The target was a phosphopantetheine-binding protein from Nocardiopsis, possibly one domain of a longer chain. Proteins of this family carry a flexible phosphopantetheine arm attached to a conserved serine.

Target sequence: MFDKDDVRTRIVEFLGEIYPDRDDISITLRMTDLDSFGIVQLLLALEEHYDVAVLEEMSRFQGEGLEQFADFFSGIGVDTAPAATE

The binder was a 66-residue minibinder made of short helices.

Starting design: SSFFELLFILLRIARKFPKEFRELVKKQGGNHEKAERILEEAVKENGSDDEEDLRKILRRLERAFQ

Here is the predicted structure of the unmutated complex.
């Protein structure tokens, strides 16, 4: 659905706004390197920017890395296509 | 464990009370570590099982950032 490089860039930009005092923001961080309140803010910013419902898809995410999350997020529109009946 | 537990609680709050949660984000102004501490304490005191619990958690966060 979305371009992975765009998603990665946008995640880092949003996190930089959420954590302006951190100098280690990069796509290689894990969500547990941050905090749950900051990650919810990231998810809300992504929902608004890309006009998708990421909050209901989060239970399907099976990782903790931001790079893995970016790959997951970029595929959200695609997997709702007609492929799976289950 | 406690990170993803708090994350999913916050996600439920954001879904149930979207306007109130967006205002909370604006008022906390990047003080996310204070918000995380208050969230953790509110979950321990109130639980997080139903909508009333979530509303109490939200109100506690709102009071901390007014």
């Amino acid at each position: 659905m979305f371009d992975k490089d765009d998603v990665r860039t946008r995640i880092v930009e949003f996190l930089g706004e959420i954590y302006p005092d951190r100098d280690d923001i990069s796509i290689t961080l894990r969500m547990t390197d941050l905090d749950s309140f900051g990650i919810v803010q990231l998810l809300l910013a992504l929902e608004e920017h890309y006009d998708v419902a990421v909050l209901e898809e989060m239970s399907r995410f099976q990782g903790e890395g931001l790079e893995q999350f970016a790959d997951f997020f970029s595929g959200i529109g695609v997997d709702t296509a007609p492929a799976a009946t289950e | 464990s406690s990170f993803f537990e708090l994350l999913f609680i916050l996600l439920r709050i954001a879904r149930k009370f979207p306007k109130e949660f967006r205002e909370l984000v604006k008022k906390q102004g990047g003080n996310h570590e204070k918000a995380e501490r208050i969230l953790e304490e509110a979950v321990k005191e109130n639980g997080s099982d139903d909508e009333e619990d979530l509303r109490k958690i939200l109100r506690r966060l709102e009071r901390a950032f007014q």

Every structure described here was modelled, and every verdict on binding was a prediction derived from that modelled interface; nothing was measured. Mutations were tried one after another on the best design so far, and a mutation was carried forward only if the prediction improved.

In the starting design, the binder's first helix supplied most of the contacts. Its Phe3 lay against the target's Met31, Thr32, Asp35, Ser36 and Ile39, while Leu7 and Leu10 covered Ser36, Phe37, Ile39 and Val40. Further along, Phe8 and Leu11 met the target's Leu55, Met58 and Ser59, and Arg15 formed a salt bridge with Glu56. The target's Phe37 was surrounded by binder residues from helices 2 and 3, among them Phe21, Leu24, Val25, Gln28 and Ala35. On helix 3, binder His32 touched Tyr19 and Asp35, and the side chain of Glu36 hydrogen-bonded to Ser36 and to the backbone of Ser36 and Phe37, although it sat close to the like-charged Asp35.

The first design carried R15K, on helix 1. The arginine it replaced had formed the salt bridge with the target's Glu56. Predicted affinity was essentially unchanged, so Arg15 stayed. The new lysine made no steady contact with the target. It did keep the positive charge near an acidic residue, which may be why the loss of the modelled salt bridge cost so little.

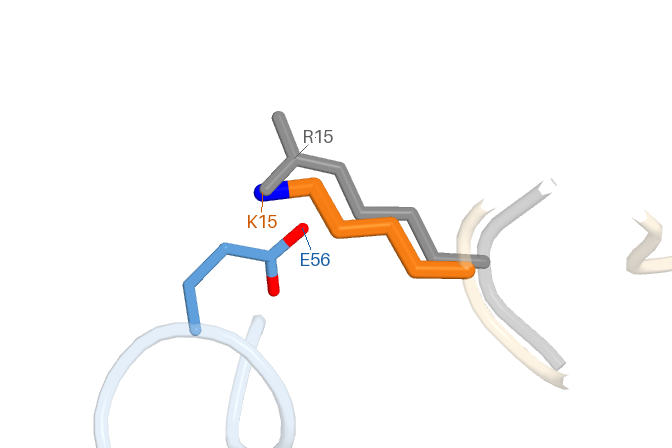
R15K on the binder, with the old side chain in gray, the new one in orange and the target's Glu56 in blue. In every panel, a dashed line is a polar contact in that particular model; a bond that most other predictions lack is treated as absent in the text.

The next design tested L11I, also on helix 1, where the leucine had rested on the target's Leu55 and Met58. This design scored above the best design so far in predicted affinity, and Ile11 was carried forward. The isoleucine kept both contacts and added Leu43, while the neighboring Arg15 now also lay against Leu55. Leucine and isoleucine are equally greasy and similar in size, so the likely gain was a better fit among the target's hydrophobic side chains.

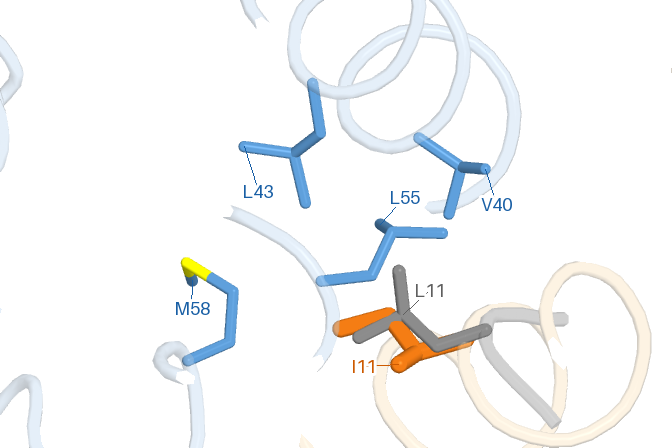
L11I on the binder, shown with the target's Val40, Leu43, Leu55 and Met58.

V25L changed a helix 2 residue that had touched the target's Phe37 and Gln41. The mutation was expected to help, and Leu25 became part of the best design so far. Its contacts gave a mixed picture. Leu25 kept Gln41 but not Phe37, and Phe21, Leu24 and Gln28 also lost their contact with Phe37. In exchange, Leu39 reached Phe37, Phe4 reached Met31, and His32 hydrogen-bonded to Asp35. The extra hydrophobic bulk may have suited this position, but the contacts alone did not explain the gain.

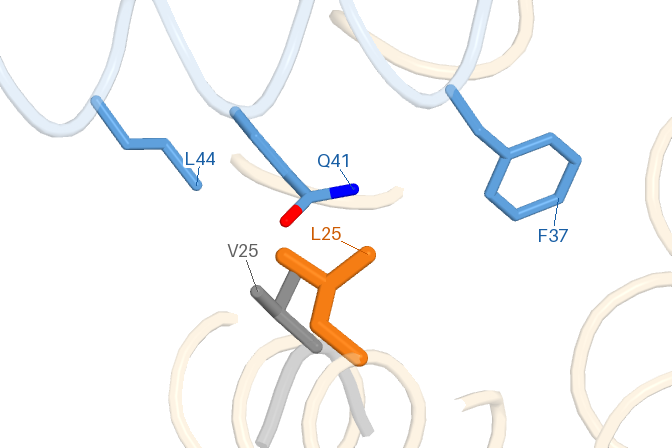
V25L on the binder, shown with the target's Phe37, Gln41 and Leu44.

I11H returned to position 11, where isoleucine was touching Leu43, Leu55 and Met58 of the target. Predicted affinity fell sharply, and Ile11 was retained. The histidine held on only to Leu55, and Arg15 lost its own contact with that leucine. A polar ring probably paid a price for sitting among hydrophobic side chains without gaining a polar partner.

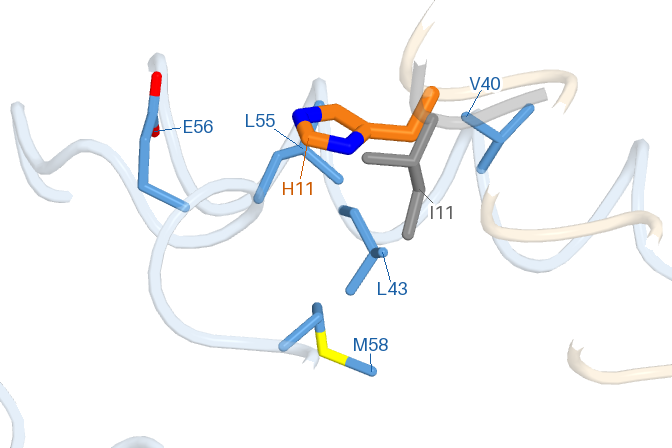
I11H on the binder, shown with the target's Val40, Leu43, Leu55, Glu56 and Met58.

A35L enlarged a small helix 3 residue that lay against the target's Phe37. The design scored below the best design so far, a plain drop in predicted affinity, and Ala35 stayed. Yet Leu35 still touched Phe37, Phe21 and Leu25 of the binder now did too, and the backbone of Gly29 gained a hydrogen bond to Gln41. The contact list therefore did not account for the drop; a larger side chain may simply have been too bulky here.

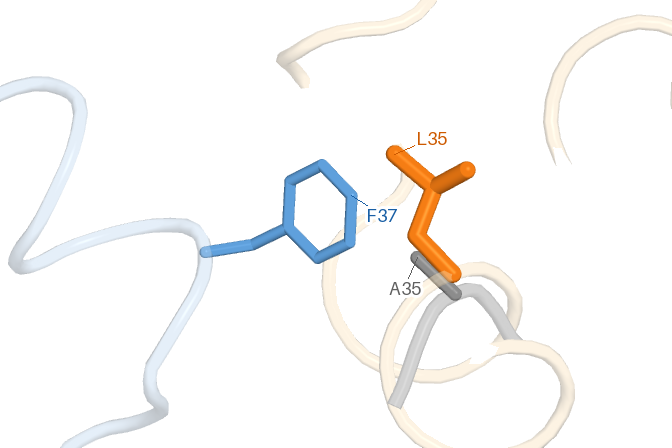
A35L on the binder, shown with the target's Phe37.

F3Y added a hydroxyl group to the helix 1 phenylalanine that rested on Met31, Thr32, Asp35, Ser36 and Ile39 of the target. It was expected to hurt binding badly, and Phe3 was kept. The tyrosine side chain hydrogen-bonded to the backbone of Met31 and Leu34, but its contact with Ile39 was gone. Elsewhere, Phe4 lost Met31, Ile11 lost Leu43, and Arg15 gave up its packing against Glu56 and formed a salt bridge with Glu47. The added polar group probably disturbed a largely hydrophobic fit, and the new hydrogen bonds did not make up for it in the prediction.

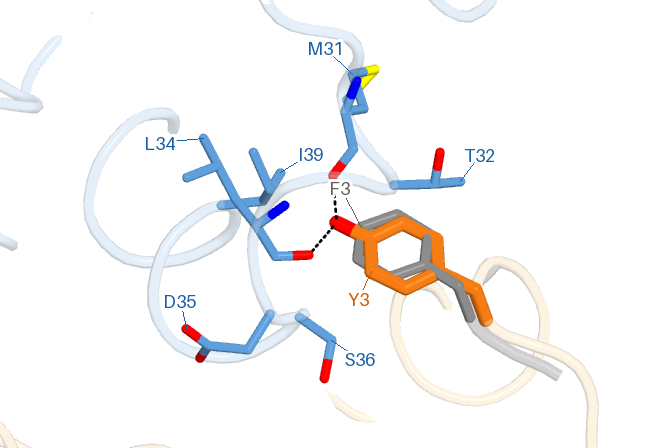
F3Y on the binder, shown with the target's Met31, Thr32, Leu34, Asp35, Ser36 and Ile39.

H32I replaced a helix 3 histidine that touched the target's Tyr19 and Asp35 and hydrogen-bonded to Asp35. Predicted affinity rose, and Ile32 was carried forward. The isoleucine still touched both residues, though without the hydrogen bond. Phe21 and Leu25 regained contact with Phe37, and Gln28 hydrogen-bonded to Gln41, while Phe4 lost Met31. A greasy side chain beside the ring of Tyr19 was plausibly worth more than the polar contact it replaced.

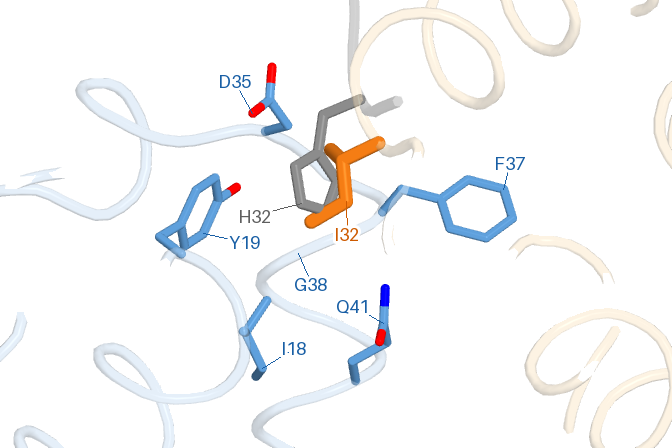
H32I on the binder, shown with the target's Ile18, Tyr19, Asp35, Phe37, Gly38 and Gln41.

F4Y altered the other phenylalanine near the start of helix 1, which at this stage touched Thr32 and Glu64 of the target. The prediction barely moved, and Phe4 stayed. Tyr4 lay against Met31 instead of the two earlier partners. The aromatic ring was preserved and the new hydroxyl made no hydrogen bond to the target, which fits a neutral result.

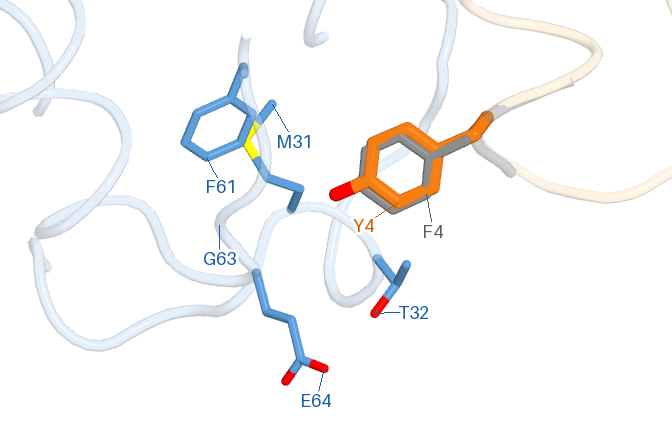
F4Y on the binder, shown with the target's Met31, Thr32, Phe61, Gly63 and Glu64.

L39W put a much larger side chain on helix 3, where the leucine had only grazed the target's Ser36 and Phe37. Predicted affinity decreased by a large margin, and Leu39 was retained. The tryptophan gained a hydrogen bond to Ser36, and Phe4 reached Met31. Meanwhile, Phe3 lost Ile39, and Leu7 exchanged Val40 for Ser36. The bulk of tryptophan probably pushed the first helix away from a better fit.

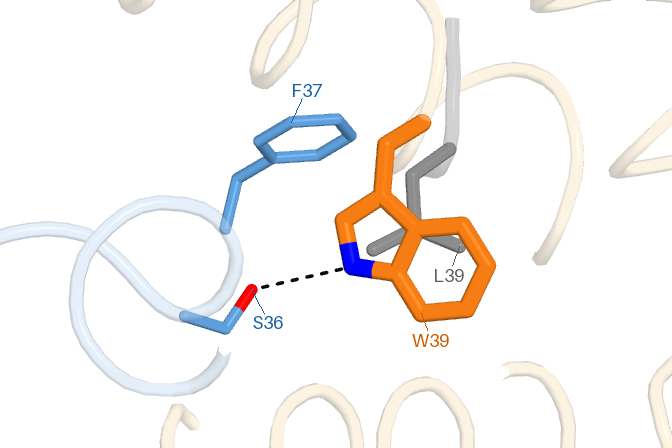
L39W on the binder, shown with the target's Ser36 and Phe37.

I11R placed a long, charged side chain where isoleucine touched Leu43, Leu55 and Met58 of the target. The design scored far below the best design so far in predicted affinity, and Ile11 stayed. The model did not settle on a trustworthy placement for this variant, so its new contacts could not be read. A positive charge among those hydrophobic residues was the likely problem.

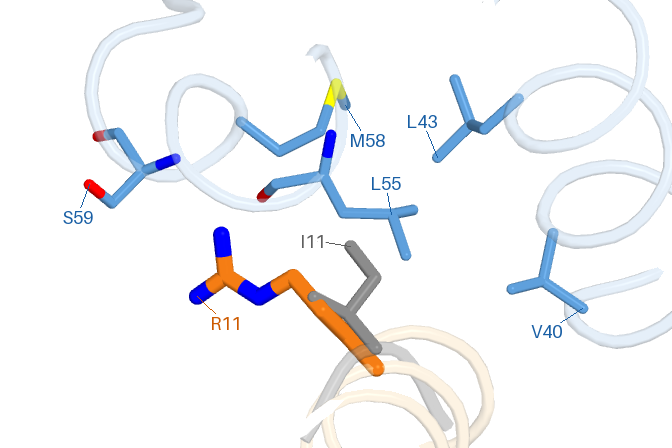
I11R on the binder, laid onto the earlier design's pose and shown with the target's Val40, Leu43, Leu55, Met58 and Ser59.

L7P introduced a proline into helix 1 in place of a leucine that rested on Ile39 and Val40 of the target. This was expected to hurt severely, and Leu7 was kept. Pro7 touched Ser36 and Ile39 but no longer Val40. Phe3 lost Asp35, Ser36 and Ile39, while Phe4 picked up Met31, Ile39 and Leu43. Proline fits poorly inside a helix, so a disturbed first helix is the probable reason.

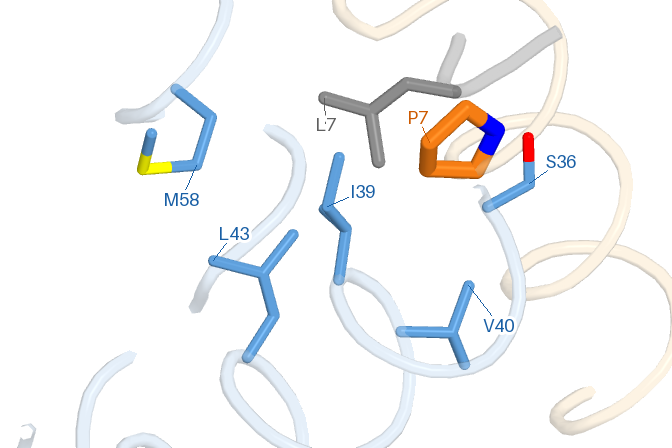
L7P on the binder, shown with the target's Ser36, Ile39, Val40, Leu43 and Met58.

I38T changed a helix 3 residue that had no steady contact with the target. Predicted affinity held level, and Ile38 stayed. Thr38 made no steady contact either, so a position away from the interface plausibly had little influence on it.

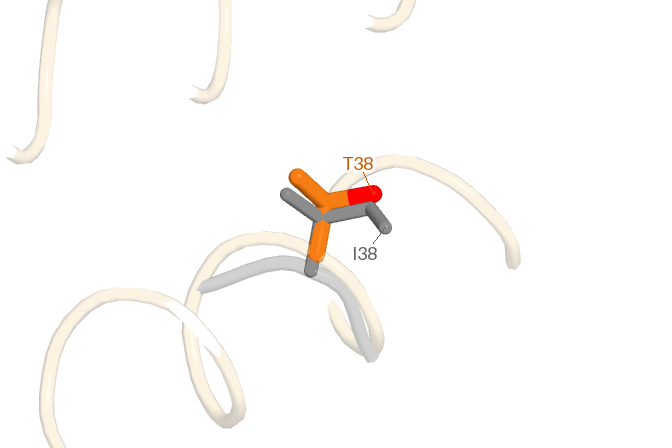
I38T on the binder, with no target residue close enough to be drawn.

R15H revisited the arginine near the end of helix 1, which now lay against Leu55 and Glu56 of the target and formed a salt bridge with Glu56. The mutation was expected to hurt to a clear but not drastic degree, and Arg15 was retained. His15 still touched Glu56, but the salt bridge and the contact with Leu55 were gone. Histidine is mostly uncharged at neutral pH, so weaker attraction to the glutamate is a likely cause.

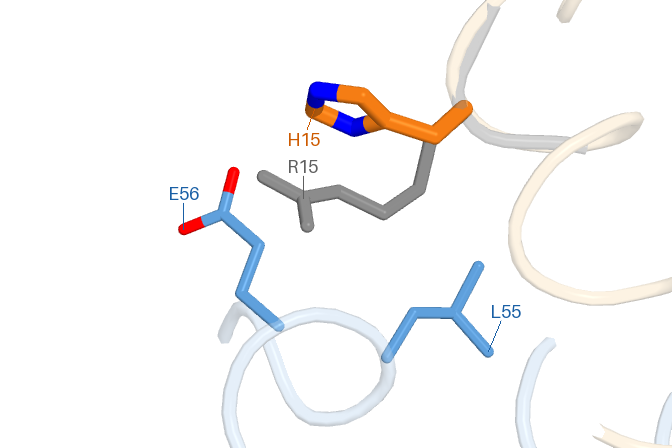
R15H on the binder, shown with the target's Leu55 and Glu56.

L24A trimmed a helix 2 leucine that had made only marginal contact with the target's Phe37. Predicted affinity fell steeply, and Leu24 was kept. Ala24 made no steady contact, and Phe21 lost Phe37, although Phe65 reached Phe37 and Arg22 reached Leu44. So slight a direct contact hardly explains so large a drop; the lost bulk may have mattered to packing within the binder, which these contacts do not show.

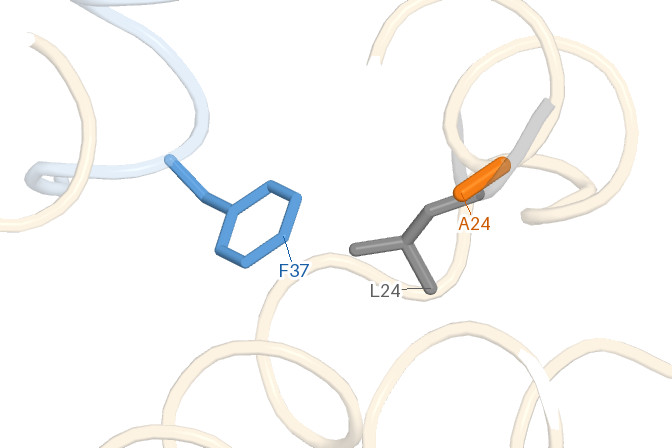
L24A on the binder, shown with the target's Phe37.

L25A shortened the neighboring side chain, which touched Phe37 and Gln41 of the target. The result was a large predicted loss, and Leu25 stayed. Ala25 kept Gln41 but not Phe37. The first helix changed as well: Phe3 lost Ile39, Leu7 exchanged Val40 for Ser36, Phe4 gained Met31, and Arg15 traded its packing on Glu56 for a salt bridge with Glu47. Alanine was probably too small to fill the space beside Phe37.

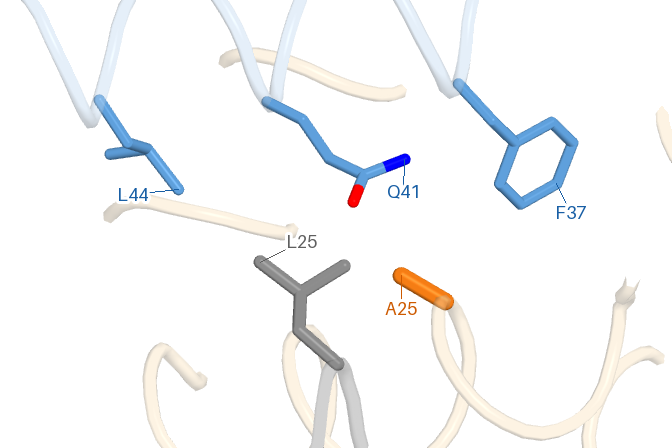
L25A on the binder, shown with the target's Phe37, Gln41 and Leu44.

A35H put a larger, polar ring where alanine lay against the target's Phe37. It scored far below the best design so far in predicted affinity, and Ala35 remained. His35 still touched Phe37, and Phe65 now did too, but Phe21 lost that contact and Leu7 exchanged Val40 for Ser36. The added size probably upset the arrangement around Phe37.

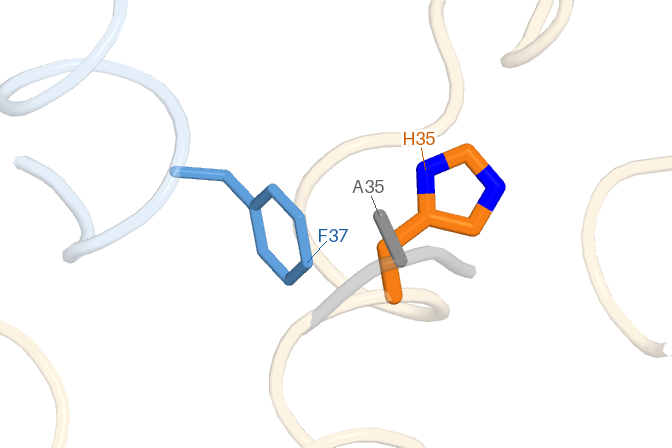
A35H on the binder, shown with the target's Phe37.

The overall best was therefore the starting design with L11I/V25L/H32I, predicted to bind far better than the starting design itself.

Final design: SSFFELLFILIRIARKFPKEFRELLKKQGGNIEKAERILEEAVKENGSDDEEDLRKILRRLERAFQ

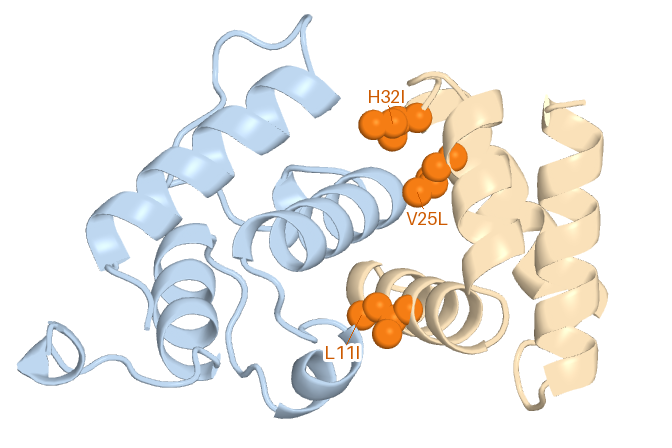
The whole final complex, with the target in pale blue, the binder in pale orange and the side chains changed from the start as orange spheres.

The predictions favored a binder whose first helix presents a continuous hydrophobic face. Position 3 needed a phenylalanine against Met31, Thr32 and Ile39, without an added hydroxyl, while position 4 tolerated either phenylalanine or tyrosine. Position 7 held a leucine against Ile39 and Val40, and proline was to be avoided there. Position 11 called for isoleucine among Leu43, Leu55 and Met58; leucine was workable but weaker, and histidine and arginine were strongly disfavored. At position 15, a positive charge near Glu56 was favored, from arginine or lysine, over histidine.

Around the target's Phe37, size mattered in both directions. Leucine was favored at positions 24 and 25, where alanine was costly, whereas position 35 favored alanine over leucine or histidine, and position 39 favored leucine over tryptophan. At position 32, isoleucine beside Tyr19 was preferred to histidine. Phe8, Leu10, Phe21, Gln28 and Glu36 also contributed contacts in the final model, but they were never varied, so their importance remained untested. New hydrogen bonds were no guarantee of a gain: F3Y and L39W each added some and were still predicted to be much worse.